The starting design was a 92-residue helical minibinder, modelled against a Rieske (2Fe-2S) domain-containing protein from Nitrososphaerota.

Starting design: MSRYLRMLARILRLELEIIAILKATGNTEAYRVYVSLYPKYQALARRVAELERRGLQGTEEYRKIKKQVRNSLRSARAAREQFRAEAAALAQ

Target, possibly one domain of the full protein: MRVRVCGAGDVPPGTMAGFRAGGRDLLVLNEGGRYHVVDDTCTHSGASLAAGALDGCTVRCGWHGAEFDCTTGRLSRFPARIPDLGSYPASEDAGGVFADLPDL

This is the structural model for those sequences.
């Protein structure tokens, strides 16, 4: 299902922010004008990734530094094996930023 | 003691076990990571106790903490298993 996650301009280029949409905690990232949507919940600590750091397309959890790729949600760096983030196709139109979420 | 405080107590015990394994095996990078987590979990336990004492279990902050506690417990159990297996391999 396609859901609206946030308004146009809510996430400026080079930033990320957390939103609740479609019953999920989602992280919206704006990489140079290109939107990406992944899970906001770090798969190790459960902490909000929006409270962490963004460097290019690398999202780093603020609790213990697990790093994930913003386009795929894949774990890119951590000393223990933890699950990847869910990653969802994102789109933008005049009505805002949207994500394609799995059906219930 | 609440369910989430009991889960945090279990997380703290698991974290100490993990730290001991990592110290014994000389895994310096992982050791630094897990040592840094212990005081964060202690602070989280104090915050949970405060929110529950104040009757603030209906807040967004508490909802996120419940999710964090559940994920952390699962992850601590998995990490202990991983580091135990690695330690056993080094002993051979």
């Amino acid at each position: 299902m396609r859901v609206r996650v946030c308004g146009a301009g809510d996430v400026p280029p080079g930033t990320m922010a957390g939103f609740r949409a479609g019953g999920r905690d989602l992280l919206v990232l704006n990489e140079g004008g290109r939107y990406h949507v992944v899970d906001d919940t770090c798969t190790h600590s459960g902490a909000s990734l929006a409270a962490g750091a963004l460097d290019g397309c690398t999202v780093r959890c603020g609790w213990h530094g697990a790093e994930f790729d913003c386009t795929t949600g894949r774990l890119s760096r951590f000393p223990a094996r933890i699950p990847d983030l869910g990653s969802y196709p994102a789109s933008e139109d005049a009505g805002g930023v949207f994500a394609d979420l799995p059906d219930l | 003691m609440s369910r989430y405080l009991r889960m945090l107590a279990r997380i703290l015990r698991l974290e100490l076990e993990i730290i001991a394994i990592l110290k014994a095996t000389g895994n310096t990078e992982a050791y630094r990571v897990y040592v840094s987590l212990y005081p964060k979990y202690q602070a989280l336990a104090r915050r949970v106790a405060e929110l529950e004492r104040r009757g603030l279990q209906g807040t967004e902050e508490y909802r996120k903490i419940k999710k964090q506690v559940r994920n952390s417990l699962r992850s601590a159990r998995a990490a202990r298993e991983q580091f135990r297996a690695e330690a056993a391999a080094l002993a051979q």

All structures and effects described here were computed rather than measured, and real binding may differ.

The binder laid helices 2 and 3 across a surface made mostly of loops. On helix 2, A30 and V33 met target P79, while L37, K40, Y41 and L44 gathered around target W63. Helix 3 ran from salt bridges with target D25, along the target's T41 to A47 loop, to hydrogen bonds between binder Q82 and the backbone of target P79 and R81.

Trial 1, V33I, was predicted to leave binding about the same. The extra methyl group on helix 2 found no new partner, as isoleucine touched target F78 and P79 just as valine had. The starting design remained the incumbent.

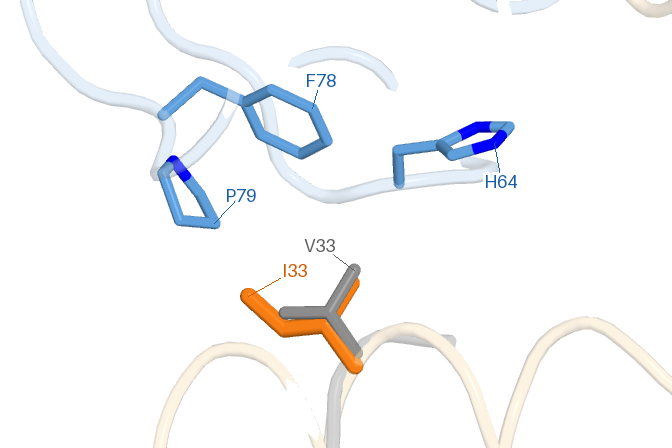
V33I beside target H64, F78 and P79, with the old side chain in gray, the new one in orange and target residues in blue. Throughout, dashed lines are the polar contacts of just the one model drawn; the text goes by what most predictions agree on, which may be fewer bonds.

Trial 2, A30L, made no appreciable difference to predicted binding and was not kept. Leucine still rested on target P79, and binder Y34 reached target H64. Losses elsewhere, including the salt bridge from binder E29 to target R77, may have offset that gain.

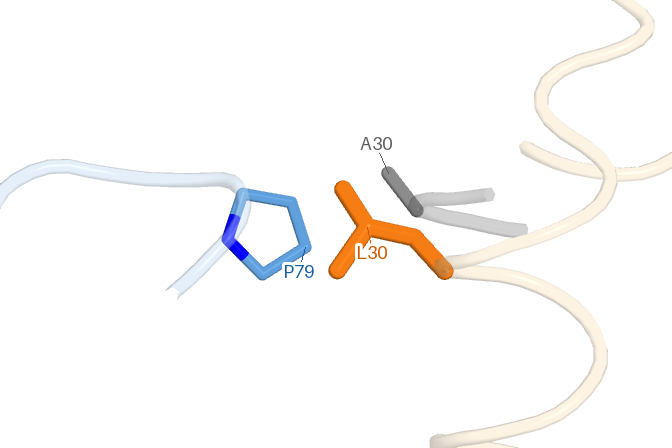
A30L next to target P79.

In trial 3, A30I also left predicted binding level with the incumbent. The branched side chain kept target P79 and binder Y34 again met target H64, but contacts with target F78 and W63 thinned. Extra bulk here seemed only to redistribute contacts, and alanine stayed.

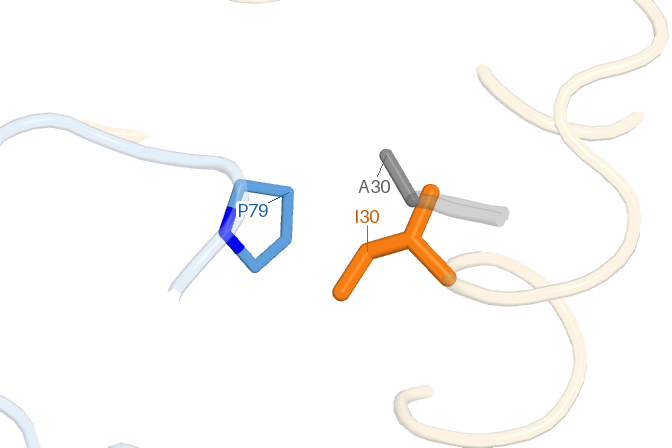
A30I next to target P79.

Trial 4, A30Q/L37Y/Y41F, was predicted to impair binding and was dropped. In the incumbent, these helix 2 positions covered target P79, W63 and H64. The variant could not be placed reliably, so there were no new contacts to show which mutation was responsible.

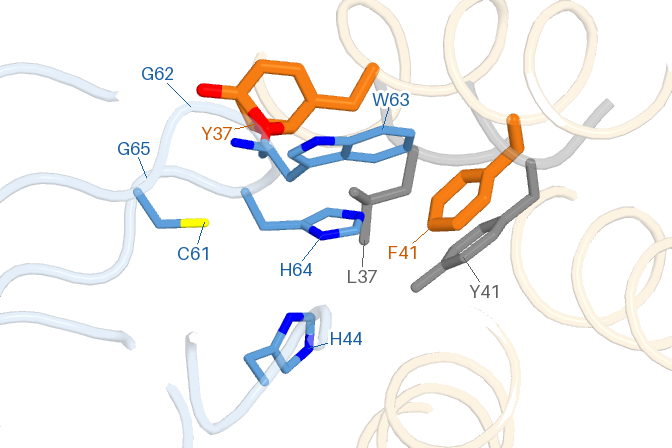
L37Y/Y41F near target H44, W63 and H64.

Trial 5, A79D, was predicted to improve binding and became the incumbent. Alanine on helix 3 had made no lasting contact, whereas aspartate lay against target H44 and hydrogen-bonded to it. A short carboxylate is a good acceptor for a histidine ring NH, which plausibly explained the gain.

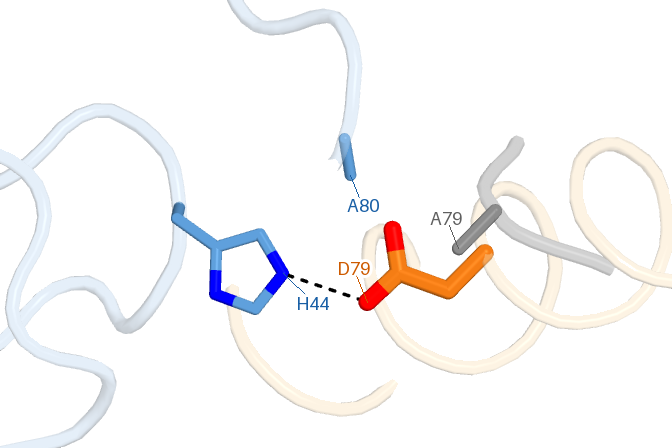
A79D with target H44 and A80.

With R63Y in trial 6, predicted binding hardly moved, and the incumbent stood. The helix 3 arginine had formed a salt bridge with target D25 while sitting near the positive charge of target R20. Tyrosine only grazed both, so an attraction and a repulsion may have disappeared together.

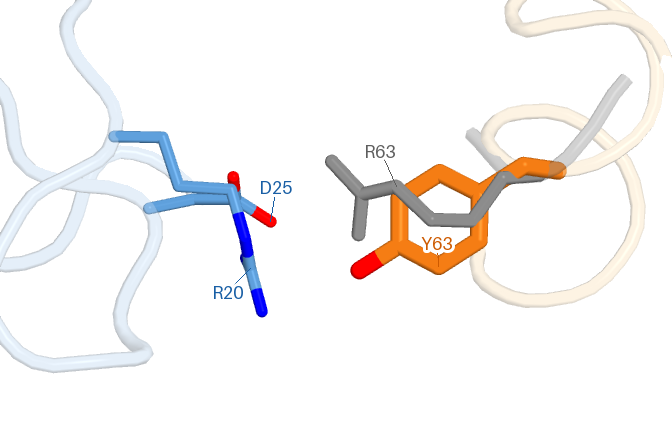
R63Y with target R20 and D25.

Trial 7 combined A30V/R63A/Q82W and was predicted to impair binding severely, so it was discarded. Valine kept target P79, and alanine gave up target D25. Tryptophan retained the helix 3 glutamine's hydrogen bond to the backbone of target P79 but lost the one to R81, and binder L44 left target W63. A glutamine side chain can both donate and accept hydrogen bonds while an indole only donates, making Q82W a reasonable suspect, although it was not tested alone.

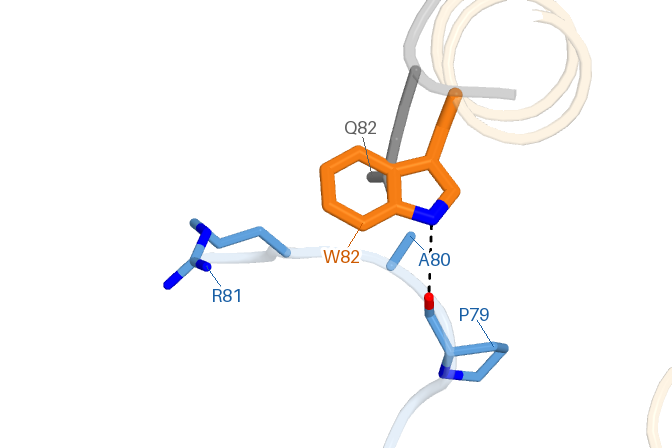
Q82W against target P79, A80 and R81.

Trial 8, E29M, had little effect on predicted binding and was not adopted. The salt bridge from helix 2 to target R77 disappeared, and methionine found no steady partner. That ion pair therefore seemed to contribute little, as is common for solvent-exposed charges.

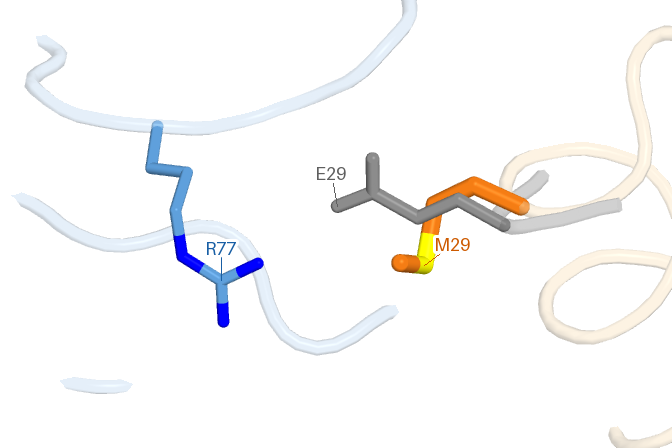
E29M near target R77.

In trial 9, Y34F/Y41W/D79E was predicted to impair binding sharply. Binder residue 34 lost target H64 and only brushed H44, while binder residue 41 kept target W63 but also lost H64. Glutamate still hydrogen-bonded to target H44 without nestling against it as aspartate had. A looser fit around both histidines was a likely cause, though no single mutation could be blamed, and none was kept.

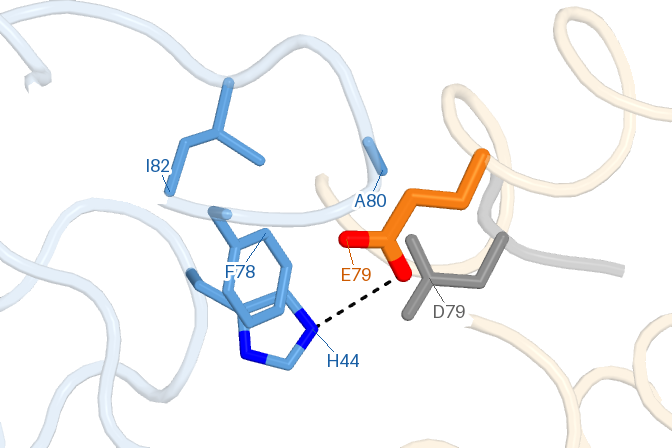
D79E among target H44, F78, A80 and I82.

Trial 10, R63H, was neutral for predicted binding, and arginine stayed. Histidine held no steady contact with target D25 or R20. As with tyrosine, this suggested that the arginine's mixed electrostatics offered little net benefit.

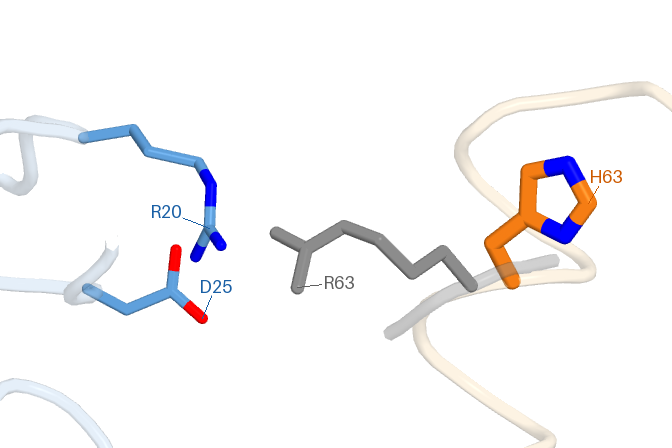
R63H with target R20 and D25.

Y34T/R74K/D79N, in trial 11, was predicted to impair binding greatly and was set aside. It replaced a ring that met target H64, an arginine that skimmed target T43 and the carboxylate paired with target H44. No dependable binding arrangement emerged, so damage to the histidine contacts remained only a possible explanation.

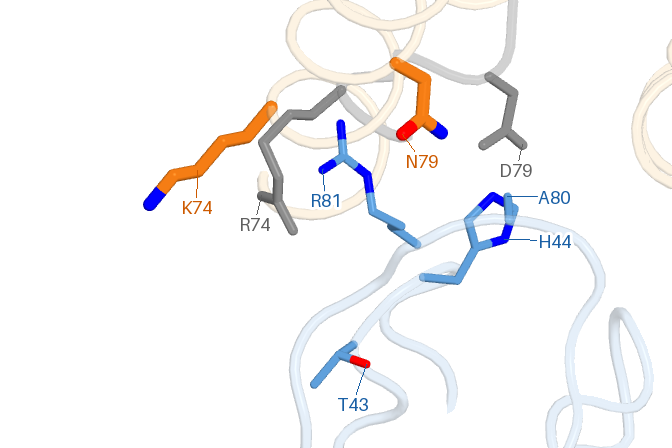
R74K/D79N near target T43, H44, A80 and R81.

Trial 12 introduced E29D/Q68T/F83N, which was also predicted to impair binding heavily, leaving the incumbent in place. Binder E29 had paired with target R77, binder Q68 had lain against target G46, A47 and W63, and binder F83 had lightly touched target P79 and A80. Shortening the well-embedded glutamine may have mattered, but the variant's placement was too uncertain to tell.

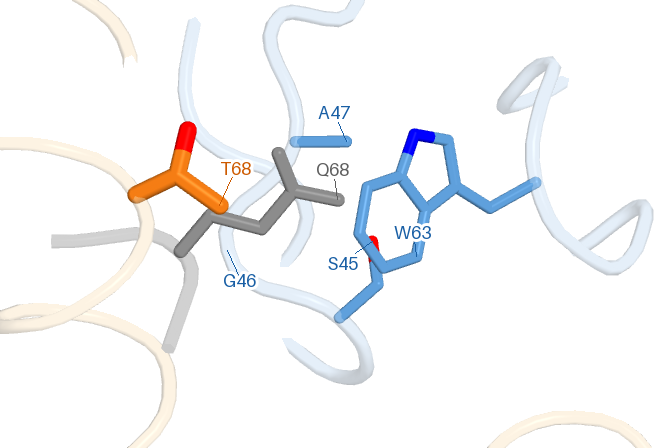
Q68T beside target S45, G46, A47 and W63.

In trial 13, S75Y alone was predicted to impair binding strongly and was rejected. The helix 3 serine had hydrogen-bonded to the backbone of target H44. Tyrosine spread over target T43, H44 and P83 but lost that bond. Broader contact apparently could not replace a small hydroxyl-bearing residue held close to the loop.

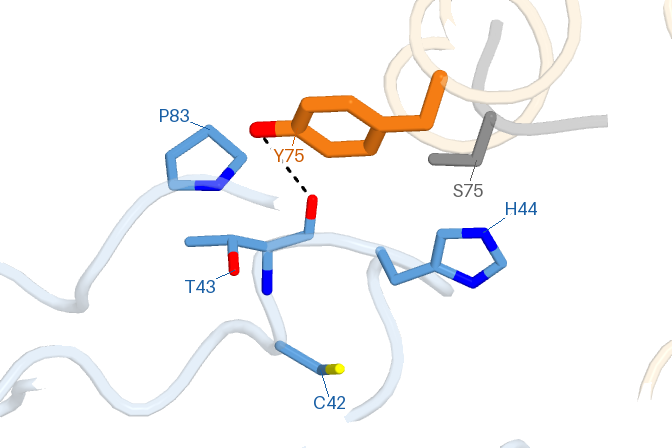
S75Y with target C42, T43, H44 and P83.

Trial 14 repeated V33I, which this time was predicted to improve binding and was carried forward. In the incumbent containing A79D, valine touched only target H64, and isoleucine bridged H64 and P79. The same mutation had added no partner in trial 1, so its value seemed to depend on how helix 2 was seated.

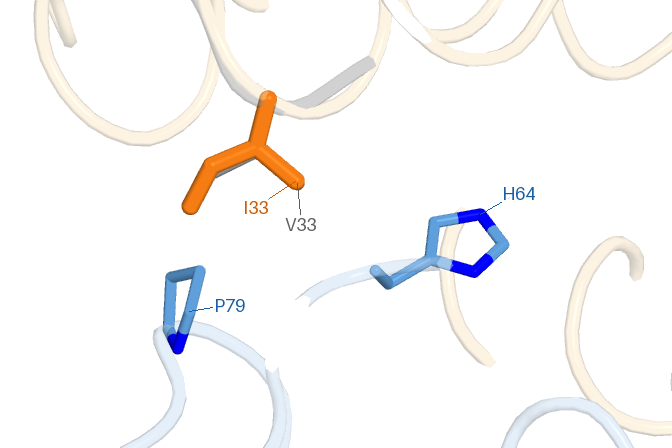
V33I with target H64 and P79.

Trial 15, L37G, was predicted to improve binding and joined the incumbent. Leucine had covered target W63 and H64, whereas glycine scarcely reached H64. Meanwhile binder Y34 moved from target H64 to H44, binder K40 gained a hydrogen bond to the backbone of target W63, and binder F83 settled on target A80. Removing bulk may have let the helices sit more favorably, despite glycine's usual cost to helix stability.

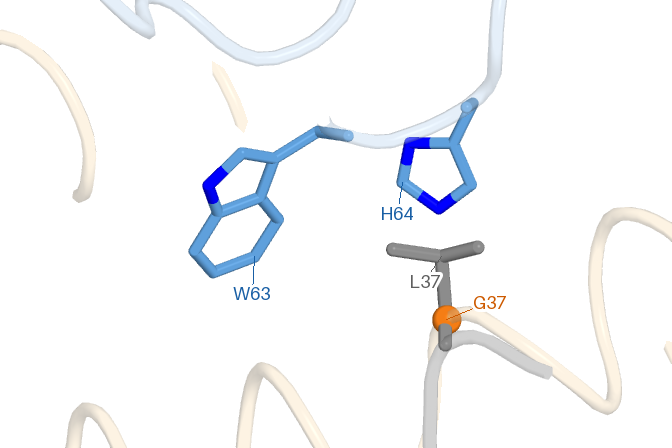
L37G beside target W63 and H64.

E15Y, in trial 16, left predicted binding essentially unchanged and was not retained. From helix 1, tyrosine reached far enough to hydrogen-bond to target H64, which glutamate had only grazed. The contacts did not explain why the new bond brought no benefit.

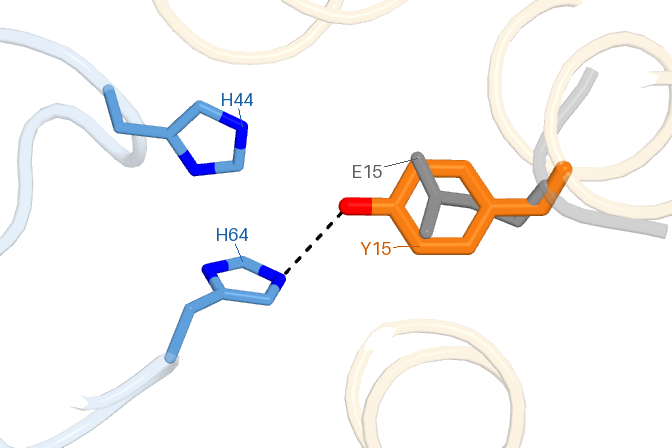
E15Y near target H44 and H64.

Trial 17, E15Y/S36G/N71I, was predicted to improve binding, and all three mutations were kept. Tyrosine again bonded to target H64, while position 36 on helix 2 had no stable contact before or after. On helix 3, isoleucine replaced asparagine against target G46, and binder I33 additionally reached target F78. A nonpolar side chain may suit the flat backbone surface of a glycine. Since E15Y alone had been neutral, the gain apparently needed S36G, N71I or both, perhaps together with the tyrosine.

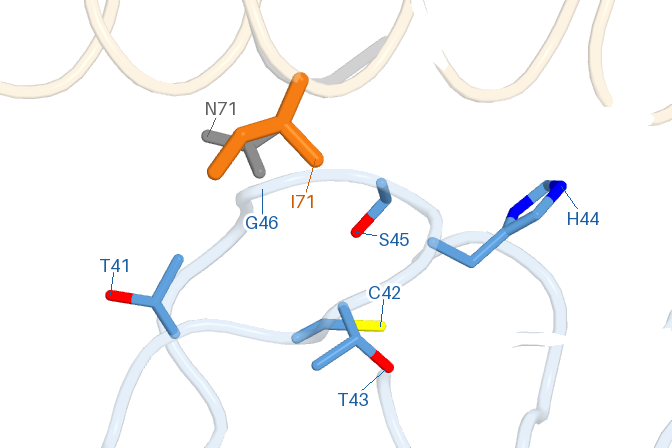
N71I along the target loop from T41 to G46.

The best design overall was therefore E15Y/V33I/S36G/L37G/N71I/A79D. Its interface was modelled with confidence, and it was predicted to bind far better than the starting design.

Final design: MSRYLRMLARILRLYLEIIAILKATGNTEAYRIYVGGYPKYQALARRVAELERRGLQGTEEYRKIKKQVRISLRSARADREQFRAEAAALAQ

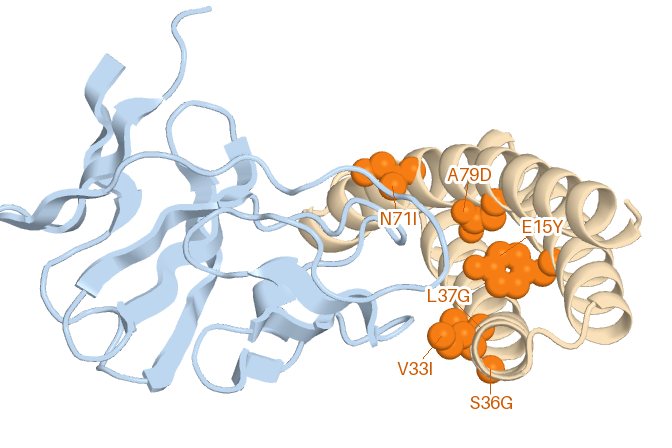
The whole final complex, with the target in pale blue, the binder in pale orange and side chains that differ from the start as orange spheres.

The predictions favored a binder fitted closely around target H44, W63 and H64. At target H44, the clearest preferences were for short polar side chains: aspartate at binder position 79 to bond with the histidine, and serine at 75 to bond with its backbone. Binder Y34 also hydrogen-bonded to that residue in the final design. Near target H64, the predictions favored glycine at binder position 37 and, once D79 was present, isoleucine at 33, which extended to target F78 and P79.

Binder K40, Y41, L44 and Q68 surrounded target W63, while binder K67, S72 and Q82 supplied polar anchors along helix 3. None of these was mutated alone, so the case for keeping them rested mainly on their contacts. Binder Y15, G36 and I71 were supported only as a set.

Little was gained or lost by enlarging binder A30 to leucine or isoleucine, or by removing the salt bridges of binder E29 and R63. The predictions argued against a bulky ring at binder position 75 and, less specifically, against combinations that disturbed binder Y34, Y41, Q68, D79 or Q82.